Client: The target is molybdenum cofactor guanylyltransferase from Alphaproteobacteria.

Target sequence: MHPVPLLSPHRRMSVWPGARQEANRVTMANDGPAIPGIVLAGGLARRMGGGDKGLCLLHGRPLLAHICARIRPQVAMLALNANGDPSRLTQALRQEADYPAWAPTTILPDRSPDFSGPLAGVLAGLAWAESHGFTHMLSVPGDTPFLPPDLVRRLWRARQGLTETSTEATRIALARSGDRTHPVIGIWPVMLKDSLAQALQNGMRRIGQFTAAFPVAHAEWAITAAGDPFININTPADLDHARLAGATFPS

Starting binder sequence: MKLLERYEKYKLNNNQIVRAFFELAEKMKDEAIDKFIKKIVKLVNKGDKKEIKEFLKFVDEYIE

Consultant: The structures and binding effects we discuss are all computed predictions, not experimental measurements.

Client: What happens to the binder with glutamine in place of Arg6, glutamate in place of Lys27 and lysine in place of Ile37?

Consultant: The mutant is predicted to be neutral, so the starting design remains the incumbent, our best so far. In a shifted pose, position 6 in helix 1 trades a salt bridge with target Glu22 for packing against target Val15. Binder Glu27 gains a salt bridge with target Arg12, which may compensate.

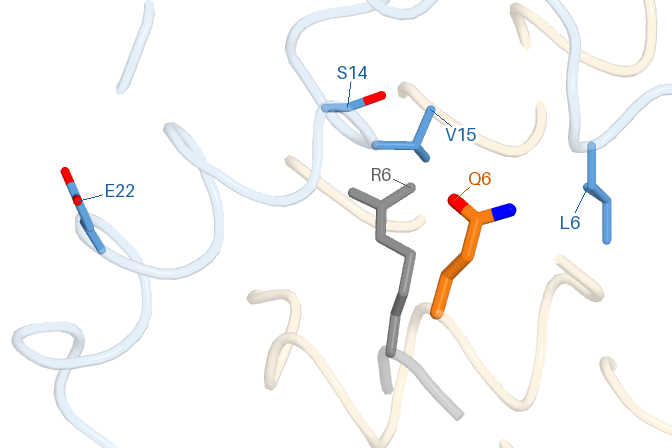
Glutamine in place of Arg6 is shown with target Val15 and Glu22, with the old side chain gray, the new one orange and target residues blue. The close-ups each come from a single predicted structure, whose polar contacts are dashed; the text follows the consensus of the predictions, so the two can differ.

Client: What about tyrosine in place of Phe22, asparagine in place of Ile37 and lysine in place of Asn45?

Consultant: That scores far below the incumbent, and no reliable pose emerges. Originally, Phe22 in helix 2 rests against target Met77, His132 and Phe134, while Asn45 in helix 3 hydrogen-bonds to the backbone of target Ala34. A hydroxyl may suit that largely nonpolar patch poorly, but no single substitution can be blamed.

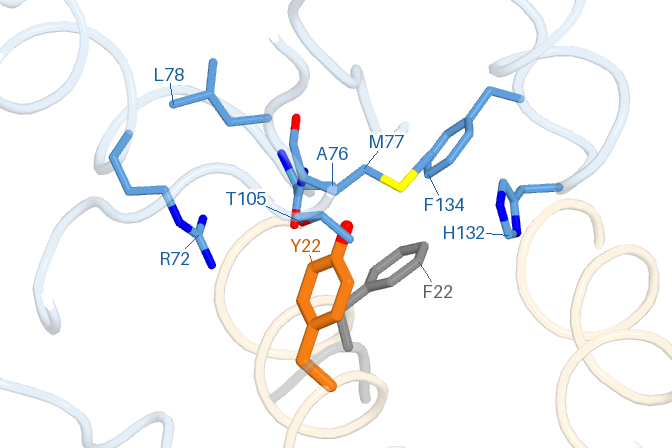
Tyrosine in place of Phe22 is overlaid on the earlier pose, with target Met77, His132 and Phe134.

Client: And tyrosine in place of Gln16, methionine in place of Arg19 and tyrosine in place of Glu23?

Consultant: The prediction comes out level, and the incumbent stays. Arg19 in helix 2 hydrogen-bonds to the backbone of target Arg72, Pro73 and Val75, which methionine's side chain cannot do. The mutant sits differently, with Met19 against target Met77 and Thr105, and Tyr23 against target Pro5 and Leu7, perhaps offsetting the loss.

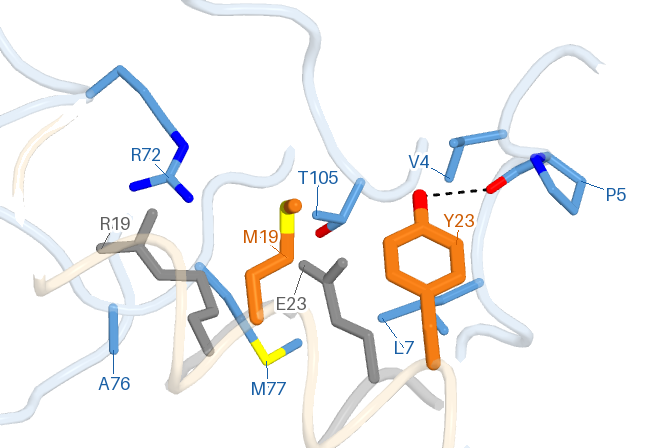
Methionine in place of Arg19 and tyrosine in place of Glu23 appear with target Pro5, Arg72 and Met77, the old binder overlaid on the new pose.

Client: How does tryptophan in place of Phe36 fare?

Consultant: It comes out ahead in the prediction and becomes the incumbent. Neither ring at this helix 3 position makes a steady target contact. The pose shifts and binder Phe22 loses contact with target Phe134, so the contacts do not explain the gain.

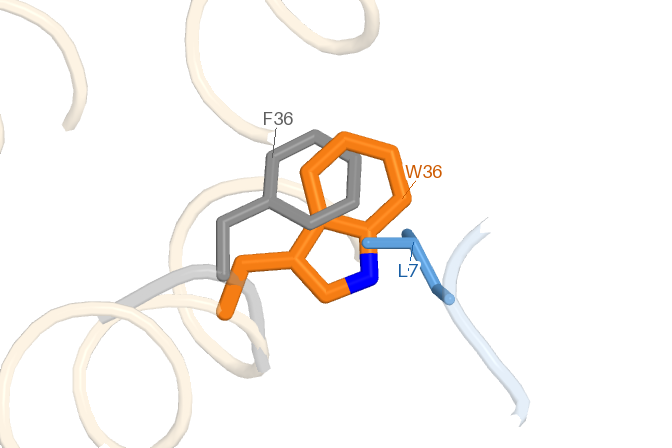
Tryptophan in place of Phe36 appears with target Leu7, the old binder overlaid on the new pose.

Client: What of glutamine in place of Arg19, serine in place of Ile37 and leucine in place of Asp48?

Consultant: The calculation disfavors them, and they are dropped. Binder Gln19 keeps hydrogen bonds to the backbone of target Arg72 and Val75 but loses target Pro73. The other two positions only graze the target. Glutamine may fit this stretch less fully than arginine, though its effect is not isolated.

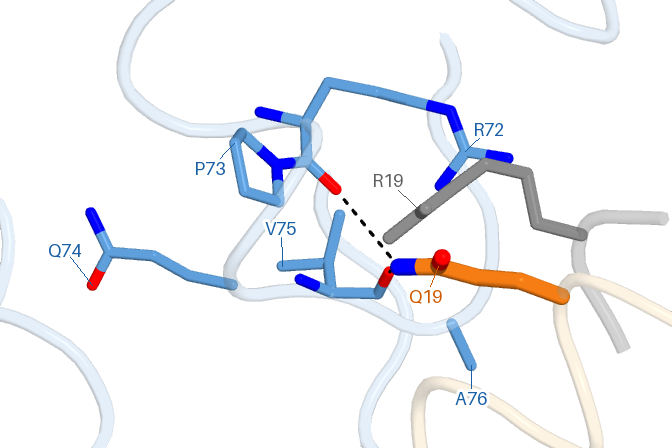
Glutamine in place of Arg19 is shown with target Arg72 through Ala76.

Client: And threonine in place of Asn15?

Consultant: This substitution is predicted to be beneficial and is carried forward. Asn15 in helix 2 hydrogen-bonds to the backbone of target Ile35, Gln74 and Ala76; threonine bonds to that of Pro33 instead and still touches Val75. The pose shifts, and binder Phe22 regains target Phe134 as binder Val18 loses it. A compact side chain may seat the helix better despite giving up hydrogen bonds.

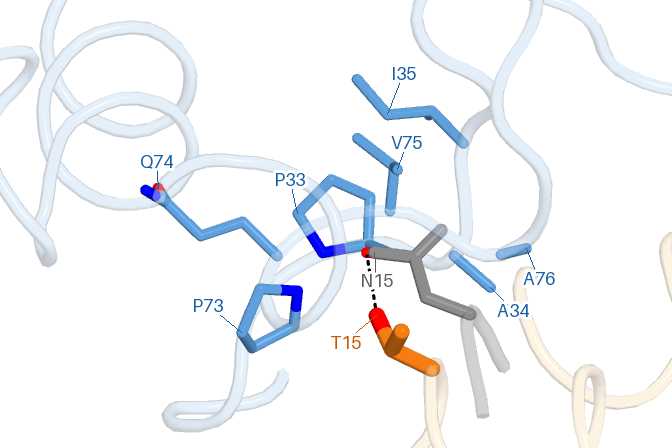
Threonine in place of Asn15 is shown with target Pro33, Ile35 and Val75.

Client: What does phenylalanine in place of Asn14 do?

Consultant: It is predicted to be strongly deleterious, so Asn14 stays. This helix 2 asparagine hydrogen-bonds to the backbone of target Gly32, whereas the mutant cannot be placed with confidence. A bulky ring that cannot make that bond probably fits poorly against the target loop.

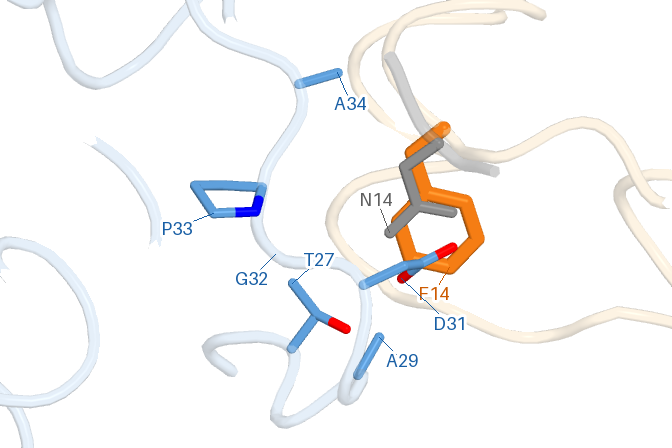
Phenylalanine in place of Asn14 is overlaid on the earlier pose, with target Asp31, Gly32 and Pro33.

Client: How about glutamate in place of Lys39, serine in place of Val44 and tryptophan in place of Phe58?

Consultant: The mutant scores above the incumbent and replaces it. Phe58 in helix 4 touches target Trp16 and Pro17, while the larger tryptophan covers Met13 through Pro17. Binder Glu39 now leans on target Trp16, and Ser44 remains peripheral. As the pose shifts, binder Thr15 moves its hydrogen bond to the backbone of target Ile35. The broader aromatic contact plausibly helps, but the substitutions share the credit.

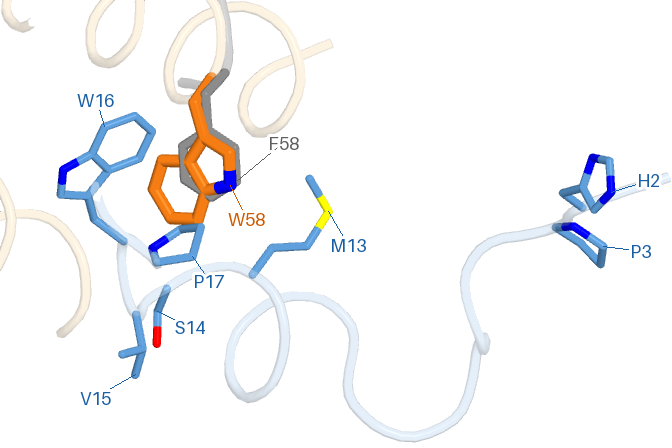
Tryptophan in place of Phe58 is shown with target Met13 through Pro17.

Client: And asparagine in place of Asp48?

Consultant: The calculation favors neither, leaving the incumbent unchanged. This binder loop residue loses its charge and goes from brushing target Asn24 to resting on Ala23, a contact that apparently adds little.

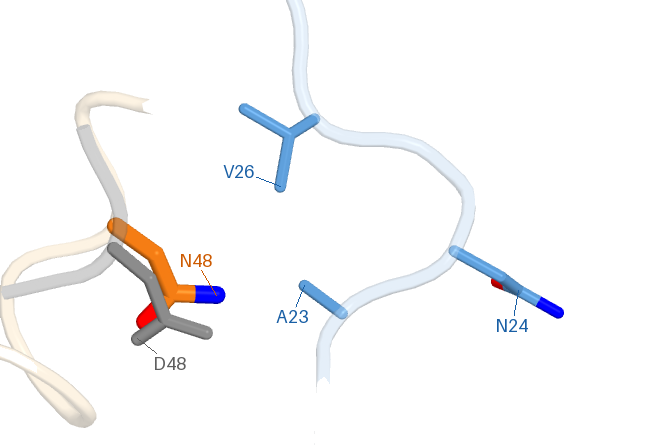
Asparagine in place of Asp48 is shown with target Ala23, Asn24 and Val26.

Client: What follows from valine in place of Lys46?

Consultant: It comes out behind in the prediction and is not kept. Lys46 in helix 3 hardly reaches target Val26. Valine contacts target Arg25, but binder Glu51 loses target Ala19. That loss, or valine's weaker preference for helices, may outweigh the new contact.

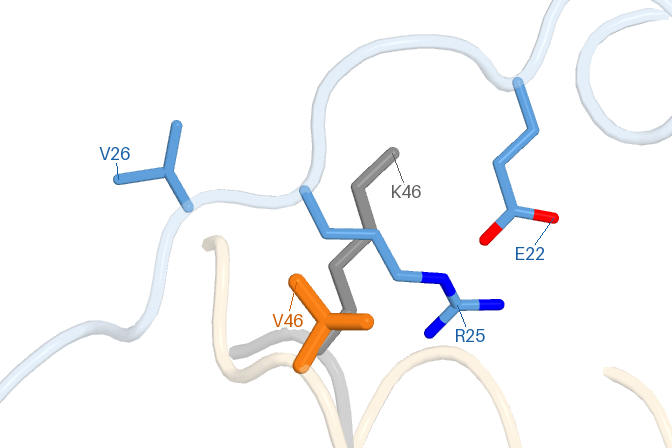
Valine in place of Lys46 is shown with target Glu22, Arg25 and Val26.

Client: What about isoleucine in place of Ala32, lysine in place of Ile37 and valine in place of Ile63?

Consultant: This mutant is favored by the calculation and becomes the incumbent. Ile32 in helix 3 settles against target Ser14, which alanine scarcely reaches, while positions 37 and 63 have no steady target contact before or after. Binder Trp36 exchanges a hydrogen bond to the backbone of target Ser14 for packing against Met13 and Ser14. Closer packing there may explain the gain, though no substitution is tested alone.

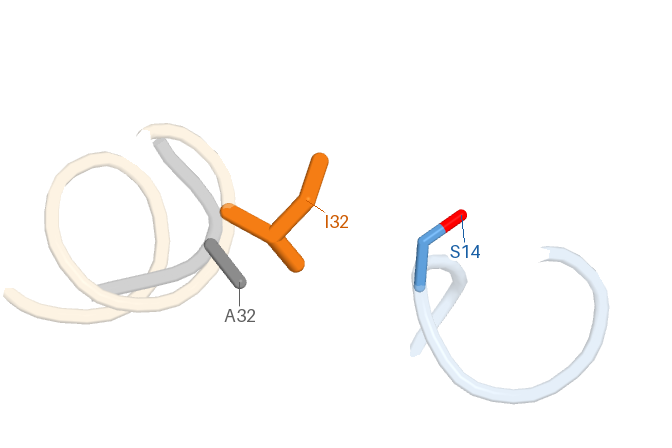
Isoleucine in place of Ala32 is shown with target Ser14.

Client: And glutamine in place of Thr15, asparagine in place of Ile32 and tyrosine in place of Lys46?

Consultant: They come out far behind in the prediction, and the incumbent stands. Binder Gln15 adds a hydrogen bond to the backbone of target Gln74, and Tyr46 meets target Arg25, but Asn32 only skims target Ser14. In the shifted pose, binder Asn14, Val18 and Arg19 lose packing against target Pro33, Phe134 and Ala76, respectively. The longer residue at 15 may unseat helix 2, though the other substitutions could matter too.

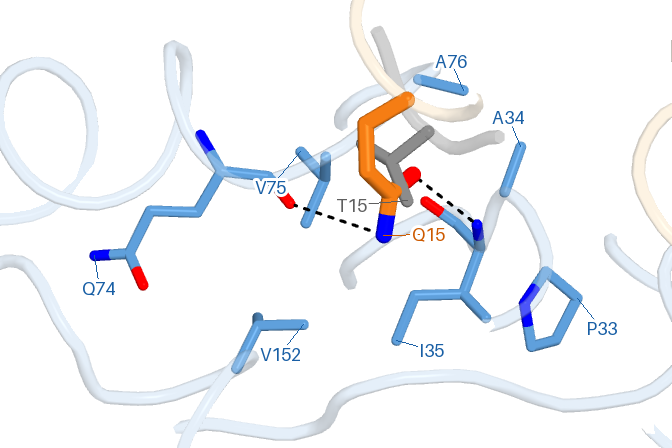
Glutamine in place of Thr15 is shown with target Ala34, Ile35, Gln74 and Val75.

Client: How do phenylalanine in place of Glu39, tyrosine in place of Trp58 and lysine in place of Glu61 fare?

Consultant: Together they are predicted to be neutral and are not adopted. Binder positions 39 and 61 lose steady contact with the target, including Trp16 and Met13, respectively. Tyr58 meets target Leu7 instead of the stretch from Met13 to Pro17. The contacts do not explain why so much loss costs so little.

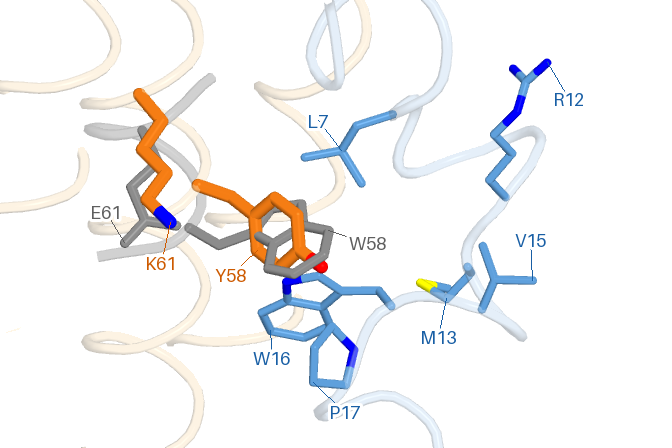
Tyrosine in place of Trp58 and lysine in place of Glu61 are shown with target Leu7, Met13 and Trp16.

Client: What of methionine in place of Glu39, leucine in place of Val41 and isoleucine in place of Glu61?

Consultant: The calculation strongly disfavors this mutant, so nothing carries forward. The new residues still touch target Trp16, Phe134 and Met13, respectively, but Met39 lacks glutamate's hydrogen bond to Trp16. Binder Val18 loses target Phe134, and binder Lys38 loses its bond to the backbone of target Ser131. Since the previous mutant tolerates losing Glu39, crowding by Leu41 is a reasonable but unproven suspect.

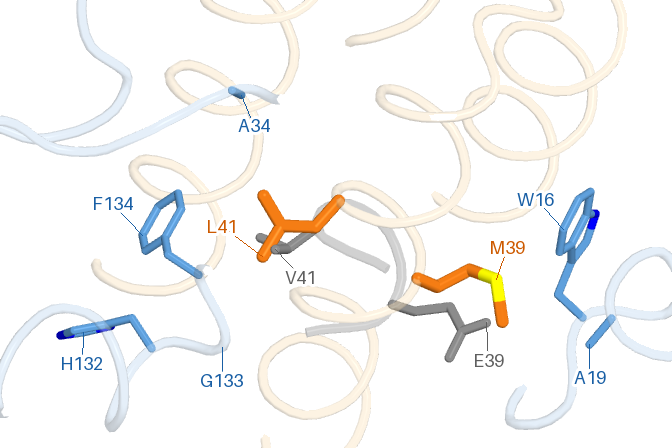
Leucine in place of Val41 and methionine in place of Glu39 are shown with target Trp16, Gly133 and Phe134.

Client: And glutamine in place of Asn45?

Consultant: It scores below the incumbent, which is retained. Both amides hydrogen-bond to the backbone of target Gly133 and touch Thr135. Glutamine also reaches target Pro33, but binder Asn14 loses that contact, and binder Thr15 loses target Ile35 and Ala76. The extra length on helix 3 seems to disturb helix 2.

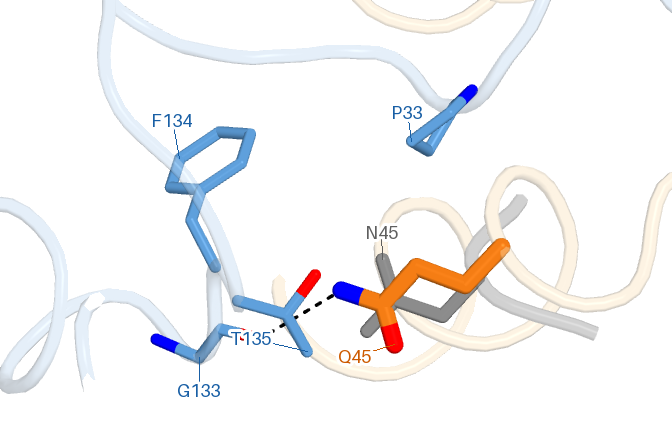
Glutamine in place of Asn45 is shown with target Pro33, Gly133 and Thr135.

Client: What happens with aspartate in place of Ser44?

Consultant: That is predicted to be deleterious, and serine stays. Ser44 in helix 3 only brushes target Pro33 and Ala34. Aspartate gains a hydrogen bond to the backbone of Ala34, yet binder Asn14 and Thr15 lose the same contacts as in the previous mutant. The new bond appears not to repay that disruption.

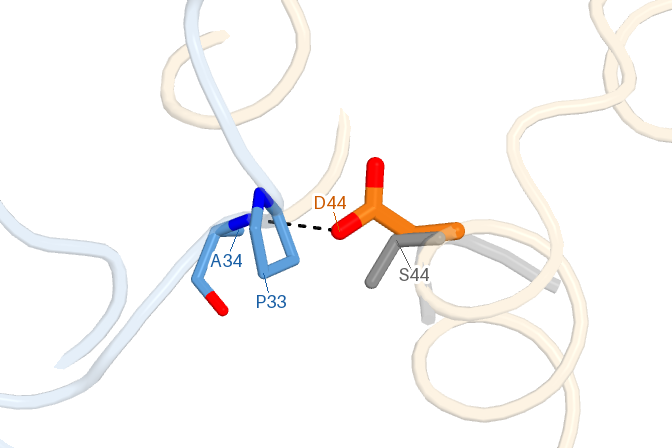
Aspartate in place of Ser44 is shown with target Pro33 and Ala34.

Client: Which design is best overall?

Consultant: The one carrying Thr15, Ile32, Trp36, Lys37, Glu39, Ser44, Trp58 and Val63. It scores far above the start, with a confidently predicted interface.

Its sequence is: MKLLERYEKYKLNNTQIVRAFFELAEKMKDEIIDKWKKEIVKLSNKGDKKEIKEFLKWVDEYVE

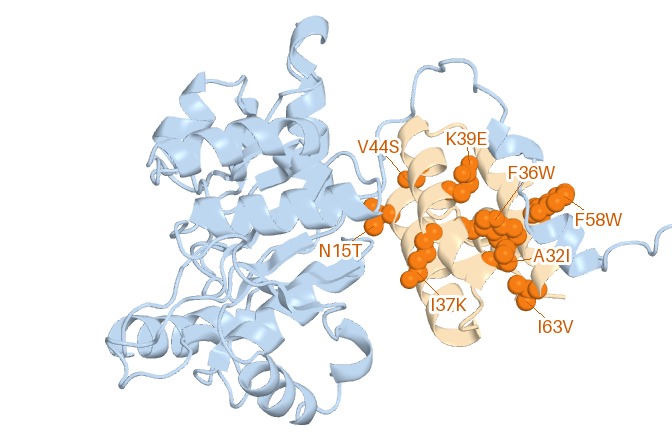
The final complex shows the target in pale blue and the binder in pale orange, with side chains that differ from the start as orange spheres.

Client: So what does this target want from a binder?

Consultant: The predictions favor polar side chains sized to meet its backbone. In helix 2, binder Asn14 bonds to target Gly32, Thr15 to Ile35, and Arg19 to Pro73 and Val75. In helix 3, binder Lys38 bonds to target Ser131, and Asn45 to Gly133. Alongside them, the binder's nonpolar Val18, Phe22 and Val41 gather around target Phe134.

The favored design also covers the target stretch from Met13 to Pro17, using binder Trp36 and Trp58 supported by Ile32 and Glu39, although one mutant loses much of that contact at no clear cost.

The predictions argue against an aromatic ring at binder position 14, a longer amide at 45, aspartate at 44 and valine at 46. Gln15, Tyr22 and Leu41 are suspect only as members of disfavored combinations. Above all, the calculation tends to disfavor new contacts that come at the expense of those made by helix 2.